# Fitting an antibody Fv to the helices of a FlgN family protein

The helical surface at this site on a FlgN family protein mixes leucines and alanines with charged and polar side chains. An antibody has to cover the nonpolar patches while compensating each polar group it takes out of water.

Target sequence: MSGAAKMTRPQALTRVLRGVSDDIAAYGALLELQEQQFQAALRHQPARLSALAESINAAVDGMEQRRRQRVSLVRGLSGAGGTMNQIIELLQGAPRLQLETDWAALEQMVLECKRLNQRNSHLLTEQYSIMQRVLHGEDDTYAPG

Starting Fv: VH: QVQLQESGPGLVKPSETLSLTCTVSGFPVSKADWHWVRQAPGKGLEWLGVINQKAGTGYNTPFTSRLTISVDTSKNQFSLKLSSVTAADTAVYYCAREKYKAFDHWGQGTLVTVSS VL: EIVLTQSPDFQSVTPKEKVTITCRASQSTSGVLHWYQQKPDQSPKLLIKHASILQSGIPSRFSGSGSGTDFTLTINSLEAEDAATYYCQQNYFDPPTFGQGTKLEIK

Predicted starting complex, target first:
């Protein structure tokens, strides 16, 4: 059940800001796991690789749920086809600066996560497929411009 | 390897403008958020402000009337100007890079003393 | 503005012992809470990002934990080189804020 349909406009905007901030924390953790995965693969550490796979899978599941929530909130605020840039334009002052910086950071983190996943795929083909499904769900990251 | 280096005058007279530059090497200044943080002698860390990838700025509330942060992409630098300084502005000034919400690279810091 | 309160302000510790430093935030930071080490006459160095993620190049004796408002930095088996001031930082809400610092000295 989407929260955007029940929320006031200020509540929905607050949830968008916090959701993007939470995703930044989650993508930061995923990037670190991917670096550890690379090192474990280079050093032939199969027990460590198994533990990392579990952590990566859990992180990916959480990110997918938050992405769905964000899409629903943006749709509620700006209609079908709504974009994060449109949400940023609704804000002023410190909240606008925060969302603007955090969204740009999230876009960069998604691209870096794809780069690391591709690097690691030369060693671990199964992990690549899982990560591509999550990364492909970010509309503004891959939209023209 | 990313490196940050603060530069500027170490001594500034009261009521004048403190001006510092952070030179960034090994990473494009246009691709991250950049911060200024200061530390008065024997005290903790105080955040001053940020300039983001779109050159948008945010300043800590006590400094909003006196502080300007700017970026020069051609020199790969960002800068701080703090006007109307007093002895209370004496501190070590640090520049820092933000990645993934954490300040992962810091300059060495430069001491600025405000004295007659 | 989010206030971060560290505890203790100061601790004198013996090498090889376990050290625990806490940071309490006035509001939840959703885990966007970082730890820095500052040795005398040096700049701060990132140790732990996002509550629990060890920065590359930091020894494994350092770890972080916590969520919501309560966070902990742990040093398992303290080394002499760990004498420093430790700061927590939140960057979930603007402006980013730092704790007041915890100074560790070696006995």
């Amino acid at each position: 059940m989407s929260g955007a349909a029940k929320m006031t406009r200020p509540q929905a905007l607050t949830r968008v800001l916090r959701g993007v901030s939470d995703d930044i924390a989650a993508y930061g953790a995923l990037l670190e796991l991917q670096e550890q995965q690379f090192q474990a693969a280079l050093r032939h550490q199969p027990a460590r690789l198994s533990a990392l796979a579990e952590s990566i899978n859990a992180a990916v599941d959480g990110m997918e749920q938050r992405r769905r929530q964000r899409v629903s909130l943006v749709r509620g605020l700006s209609g079908a086809g709504g974009t994060m840039n449109q949400i940023i334009e609704l804000l002023q002052g410190a909240p606008r600066l925060q969302l603007e910086t955090d969204w740009a950071a999230l876009e960069q983190m998604v691209l870096e996560c794809k780069r690391l996943n591709q690097r690691n795929s030369h060693l671990l083909t199964e992990q690549y497929s899982i990560m591509q499904r999550v990364l492909h769900g970010e509309d503004d990251t891959y939209a023209p411009g | 390897q990313v490196q940050l280096q603060e530069s500027g005058p170490g001594l500034v007279k009261p009521s004048e403008t403190l001006s510092l530059t952070c030179t960034v090497s090994g990473f494009p200044v246009s691709k991250a958020d950049w911060h200024w943080v200061r530390q008065a002698p024997g005290k903790g860390l105080e955040w001053l402000g940020v300039i983001n990838q779109k050159a948008g700025t945010g300043y800590n509330t006590p400094f909003t009337s006196r502080l300007t942060i700017s970026v020069d992409t051609s020199k790969n630098q960002f800068s701080l100007k703090l006007s109307s300084v007093t002895a209370a502005d004496t501190a070590v000034y640090y520049c820092a890079r933000e990645k993934y919400k954490a300040f992962d690279h810091w300059g060495q810091g430069t001491l600025v003393t405000v004295s007659s | 503005e989010i206030v971060l309160t560290q505890s203790p302000d100061f601790q004198s510790v013996t090498p090889k012992e376990k050290v625990t430093i806490t940071c309490r935030a006035s509001q939840s930071t959703s885990g966007v809470l970082h730890w820095y080490q500052q040795k005398p006459d040096q700049s701060p160095k990132l140790l732990i990002k996002h509550a629990s993620i060890l920065q590359s190049g930091i020894p494994s004796r350092f770890s972080g934990s916590g969520s919501g408002t309560d966070f902990t930095l742990t040093i398992n088996s303290l080394e002499a080189e760990d004498a420093a001031t430790y700061y927590c930082q939140q960057n979930y809400f603007d402006p980013p804020t730092f704790g007041q610092g915890t100074k560790l000295e070696i006995k």

Every structure here is a computed model, and every effect on binding is predicted from those models rather than measured. Numbering runs sequentially along each chain, without an antibody scheme. Each design is made from the best so far, called the reference, and compared with it.

## Heavy-chain Y100W

Heavy-chain Tyr100, in CDR-H3, rests against target Met109. Under Y100W, the predicted affinity moves downward. The variant cannot be placed reliably, so no contacts explain the loss. The larger indole may be awkward for this starting interface, and tyrosine stays.

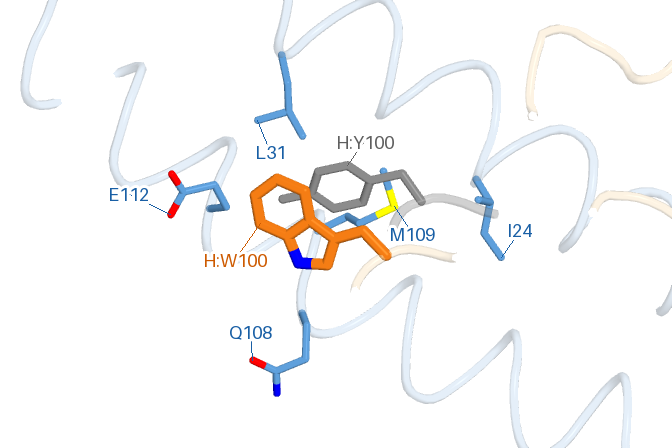
Heavy-chain Y100W, with the old side chain gray, the new one orange, and target Ile24, Leu31, Gln108, Met109 and Glu112 blue. Only one of the repeated predictions is pictured each time, with dashes for its possible hydrogen bonds; a bond that most other predictions lack is treated as absent in the text.

## Heavy-chain Q53K

In CDR-H2, heavy-chain Gln53 only grazes target Ala104 and Gln108. The Q53K variant is predicted to engage the target less strongly than the reference does. Its binding geometry is uncertain, though a positive charge may be poorly compensated beside these neutral residues. Glutamine is kept.

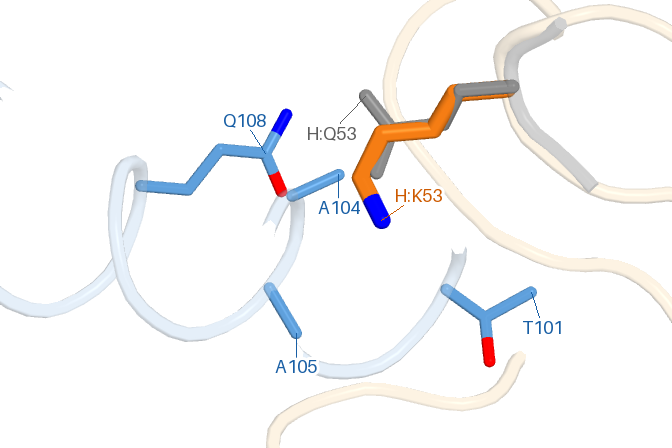
Heavy-chain Q53K laid onto the earlier design's pose, with target Thr101, Ala104, Ala105 and Gln108.

## Light-chain H50V

Light-chain His50, in CDR-L2, makes marginal contact with target Ile24. Relative to the reference, H50V makes the Fv a poorer predicted binder. No dependable pose emerges, so I can only suggest that a short, branched side chain fails to replace the flat ring. Histidine stays.

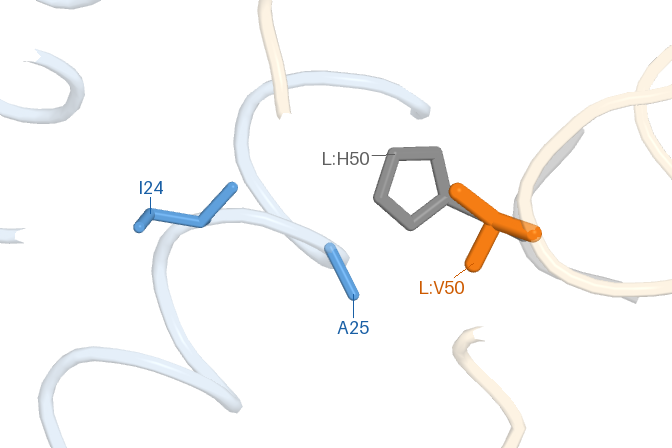
Light-chain H50V with target Ile24 and Ala25.

## Heavy-chain G58F

Heavy-chain Gly58, in CDR-H2, lies just within reach of target Leu97. With G58F, the computed affinity falls. The model settles on no clear arrangement; perhaps the ring lacks room, or the loop needs glycine's backbone freedom. The starting Fv remains the reference.

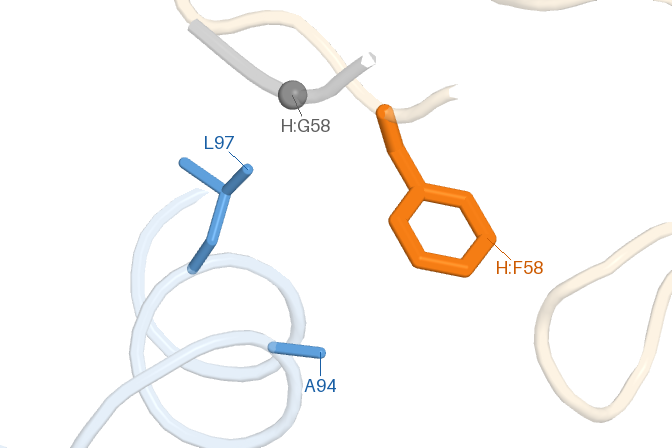
Heavy-chain G58F with target Ala94 and Leu97.

## Heavy-chain G56H

Heavy-chain Gly56, in the same loop, also brushes target Leu97. The G56H variant is predicted to engage the target far more strongly than the reference does.

The histidine lies against target Glu100 and hydrogen-bonds to it. Elsewhere, heavy-chain Asn52 gains a hydrogen bond to target Thr101, while heavy-chain Lys31 loses its backbone bond to target Gln108. An imidazole suits a carboxylate, but the gain may also reflect better seating of the whole loop. G56H is carried forward.

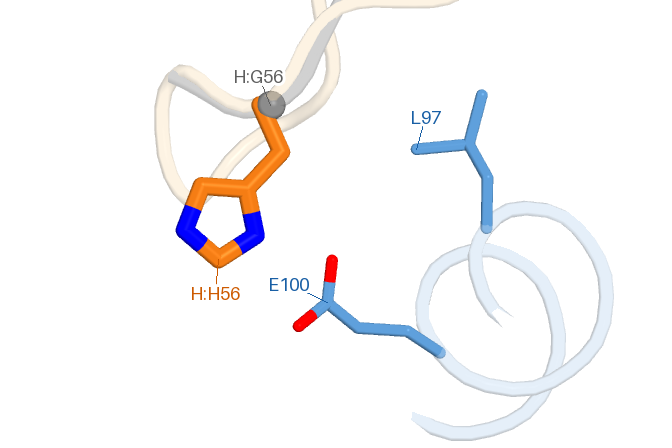
Heavy-chain G56H with target Leu97 and Glu100.

## Light-chain D94L

Light-chain Asp94, in CDR-L3, sits against target Gln98. Relative to the reference, D94L makes the Fv a better predicted binder.

Leucine contacts target Leu97 as well as Gln98, and its backbone hydrogen-bonds to the latter. Heavy-chain Gln53 also gains a hydrogen bond to target Gln108, and light-chain Phe93 meets target Leu17. A nonpolar side chain probably covers this patch without the cost of desolvating a carboxylate. The substitution joins the reference.

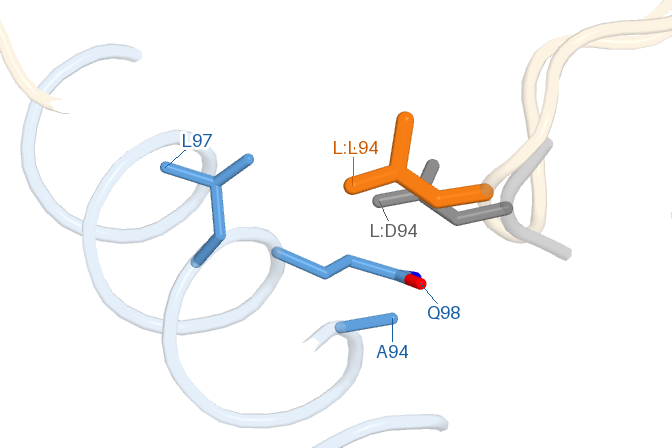
Light-chain D94L with target Ala94, Leu97 and Gln98.

## Light-chain F93E

Next door, light-chain Phe93 contacts target Leu17, Arg18 and Gln98. Under F93E, the predicted affinity hardly moves. Glutamate keeps only a glancing contact with target Gln98, which suggests that the ring's packing contributes little net energy. Phenylalanine is retained.

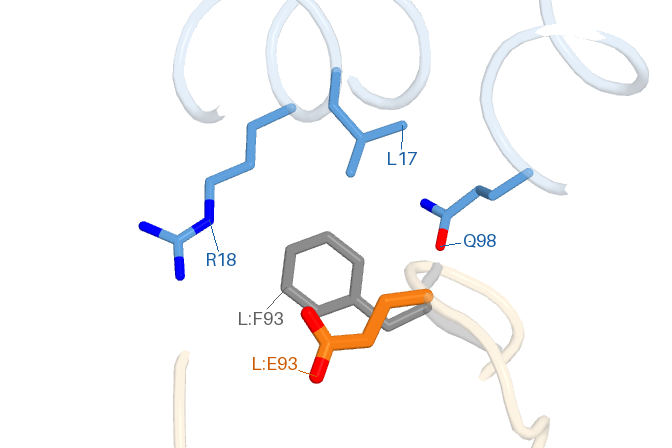
Light-chain F93E with target Leu17, Arg18 and Gln98.

## Heavy-chain D33P

Heavy-chain Asp33, in CDR-H1, leans on target Thr101. The D33P variant is predicted to engage the target more strongly than the reference does.

Proline keeps that contact. Heavy-chain Asn52 now reaches target Leu97, and heavy-chain Gln53 trades its hydrogen bond to target Gln108 for one to the backbone of Thr101. Proline may stiffen the loop, or removing a charge may help near the target's acidic residues; this design cannot separate the two. D33P is carried forward.

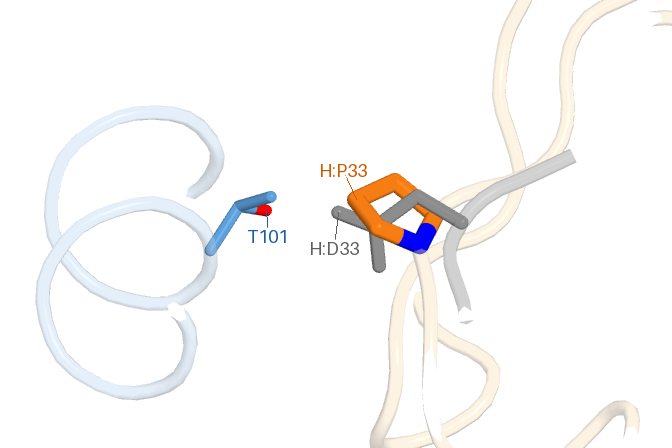
Heavy-chain D33P with target Thr101.

## Light-chain F93E on the heavy-chain Pro33 background

In the updated reference, light-chain Phe93 lies against target Leu17 and Arg18. Here F93E makes the Fv a roughly equivalent predicted binder. Glutamate merely skims target Arg18 and Gln98, with no salt bridge to the arginine. The position again looks tolerant, and the reference stands.

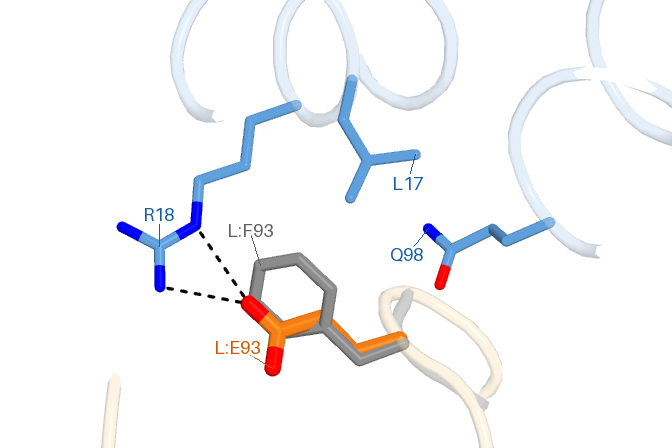
Light-chain F93E with target Leu17, Arg18 and Gln98.

## Light-chain T29V

Light-chain Thr29, in CDR-L1, has no persistent contact with the target. Under T29V, the computed affinity stays about level. Valine makes no lasting contact either, so exchanging a hydroxyl for a methyl presumably goes unnoticed at the interface. Threonine stays.

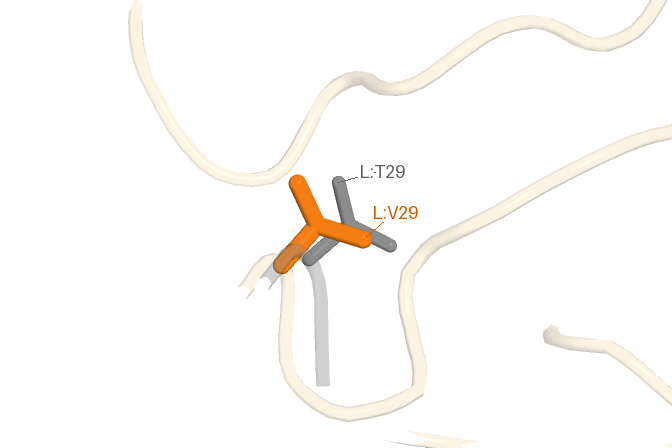
Light-chain T29V, with no target residue close enough to draw.

## Heavy-chain Y100W on the updated reference

Heavy-chain Tyr100 now touches target Leu31 as well as Met109. The Y100W variant is predicted to engage the target about as strongly as the reference does. Tryptophan covers the same residues, so either ring seems adequate here, and the earlier penalty apparently depends on the surrounding interface. Tyrosine is kept.

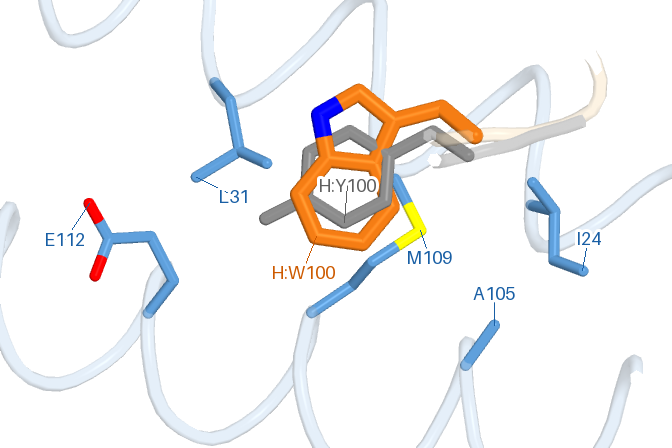
Heavy-chain Y100W with target Ile24, Leu31, Ala105, Met109 and Glu112.

## Heavy-chain H56G

Heavy-chain His56 hydrogen-bonds to target Glu100, and H56G restores the starting glycine. Relative to the reference, this gives an approximately equivalent predicted binder.

The hydrogen bond disappears, leaving a faint contact with target Leu97. These contacts do not explain why a substitution that mattered so much is now dispensable. Possibly heavy-chain Pro33 and light-chain Leu94 hold the pose without it. Histidine remains in the reference.

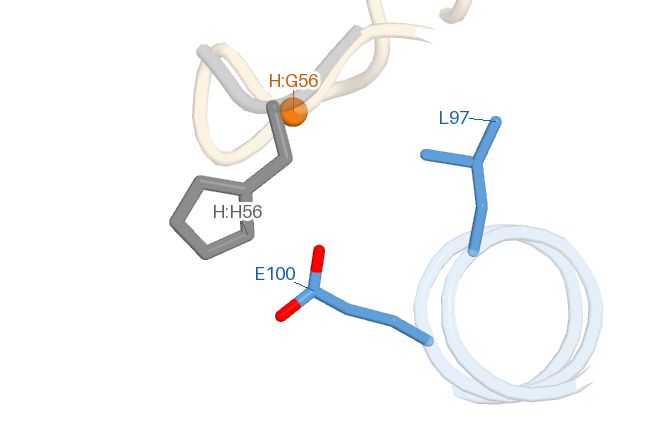
Heavy-chain H56G with target Leu97 and Glu100.

## Heavy-chain N52K

Heavy-chain Asn52, in CDR-H2, nestles against target Leu97 and Thr101 and hydrogen-bonds to Glu100 and Thr101. Under N52K, the predicted affinity drops sharply. There is no trustworthy pose to inspect. Lysine is probably too long and, unlike the amide, cannot both donate and accept hydrogen bonds. Asparagine stays.

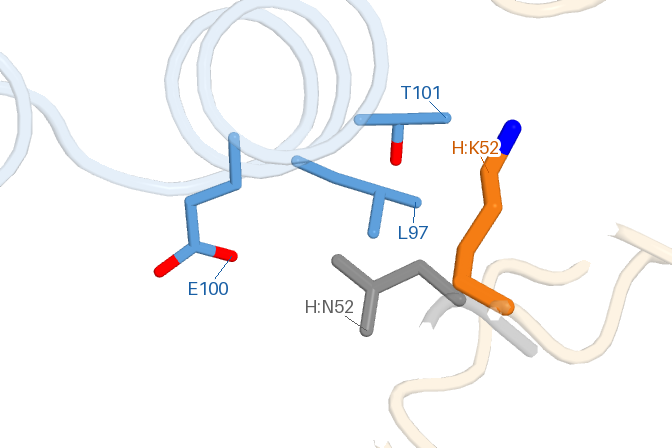
Heavy-chain N52K with target Leu97, Glu100 and Thr101.

## Light-chain I53L

Light-chain Ile53, in CDR-L2, rests on target Ala29. The I53L variant is expected to engage the target about as strongly as the reference does. Leucine keeps the contact, suggesting that branching matters little against this small methyl group. Isoleucine is retained.

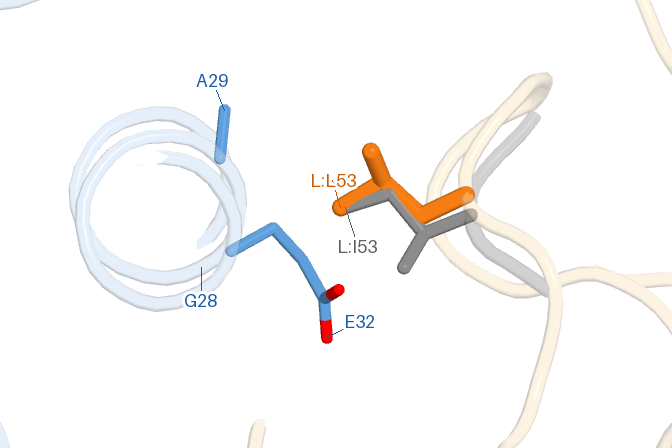
Light-chain I53L with target Gly28, Ala29 and Glu32.

## Heavy-chain D33P/G56H with light-chain D94L

The best design overall carries these three substitutions. It is predicted to bind far better than the starting Fv, and its interface is modelled with confidence.

Final Fv: VH: QVQLQESGPGLVKPSETLSLTCTVSGFPVSKAPWHWVRQAPGKGLEWLGVINQKAHTGYNTPFTSRLTISVDTSKNQFSLKLSSVTAADTAVYYCAREKYKAFDHWGQGTLVTVSS VL: EIVLTQSPDFQSVTPKEKVTITCRASQSTSGVLHWYQQKPDQSPKLLIKHASILQSGIPSRFSGSGSGTDFTLTINSLEAEDAATYYCQQNYFLPPTFGQGTKLEIK

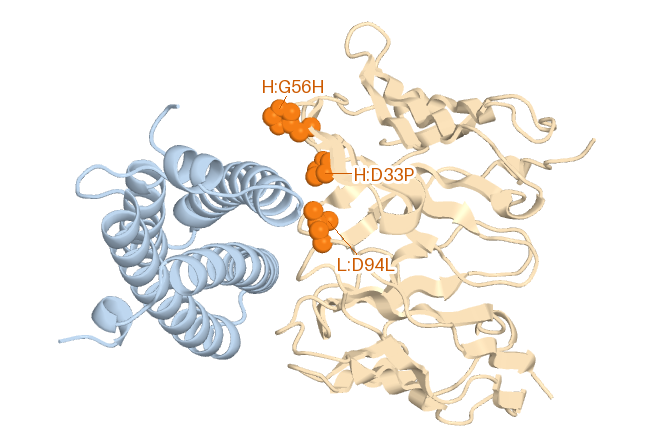
The final complex, with the target pale blue, the binder pale orange, and heavy-chain D33P/G56H and light-chain D94L as orange spheres.

The predictions favor a close fit along the target helix from Leu97 to Thr101. That means a compact amide at heavy-chain 52, proline over aspartate at heavy-chain 33, and leucine over aspartate at light-chain 94. Histidine at heavy-chain 56 gives target Glu100 a partner, helping greatly in the starting context but little once the other substitutions are present.

Around this core, the models place an aromatic ring at heavy-chain 100 against target Leu31 and Met109. Heavy-chain Lys101 forms a salt bridge with target Asp102, and light-chain Ser30 and Tyr92 hydrogen-bond to target Asp22, although no substitution tests those interactions. Light-chain positions 29, 53 and 93 tolerate the replacements tried.

Above all, the predictions disfavor lysine at heavy-chain 52, despite the nearby carboxylate. In the starting context they also disfavor heavy-chain Q53K, G58F and Y100W and light-chain H50V, so even a residue with little target contact is not necessarily free to change.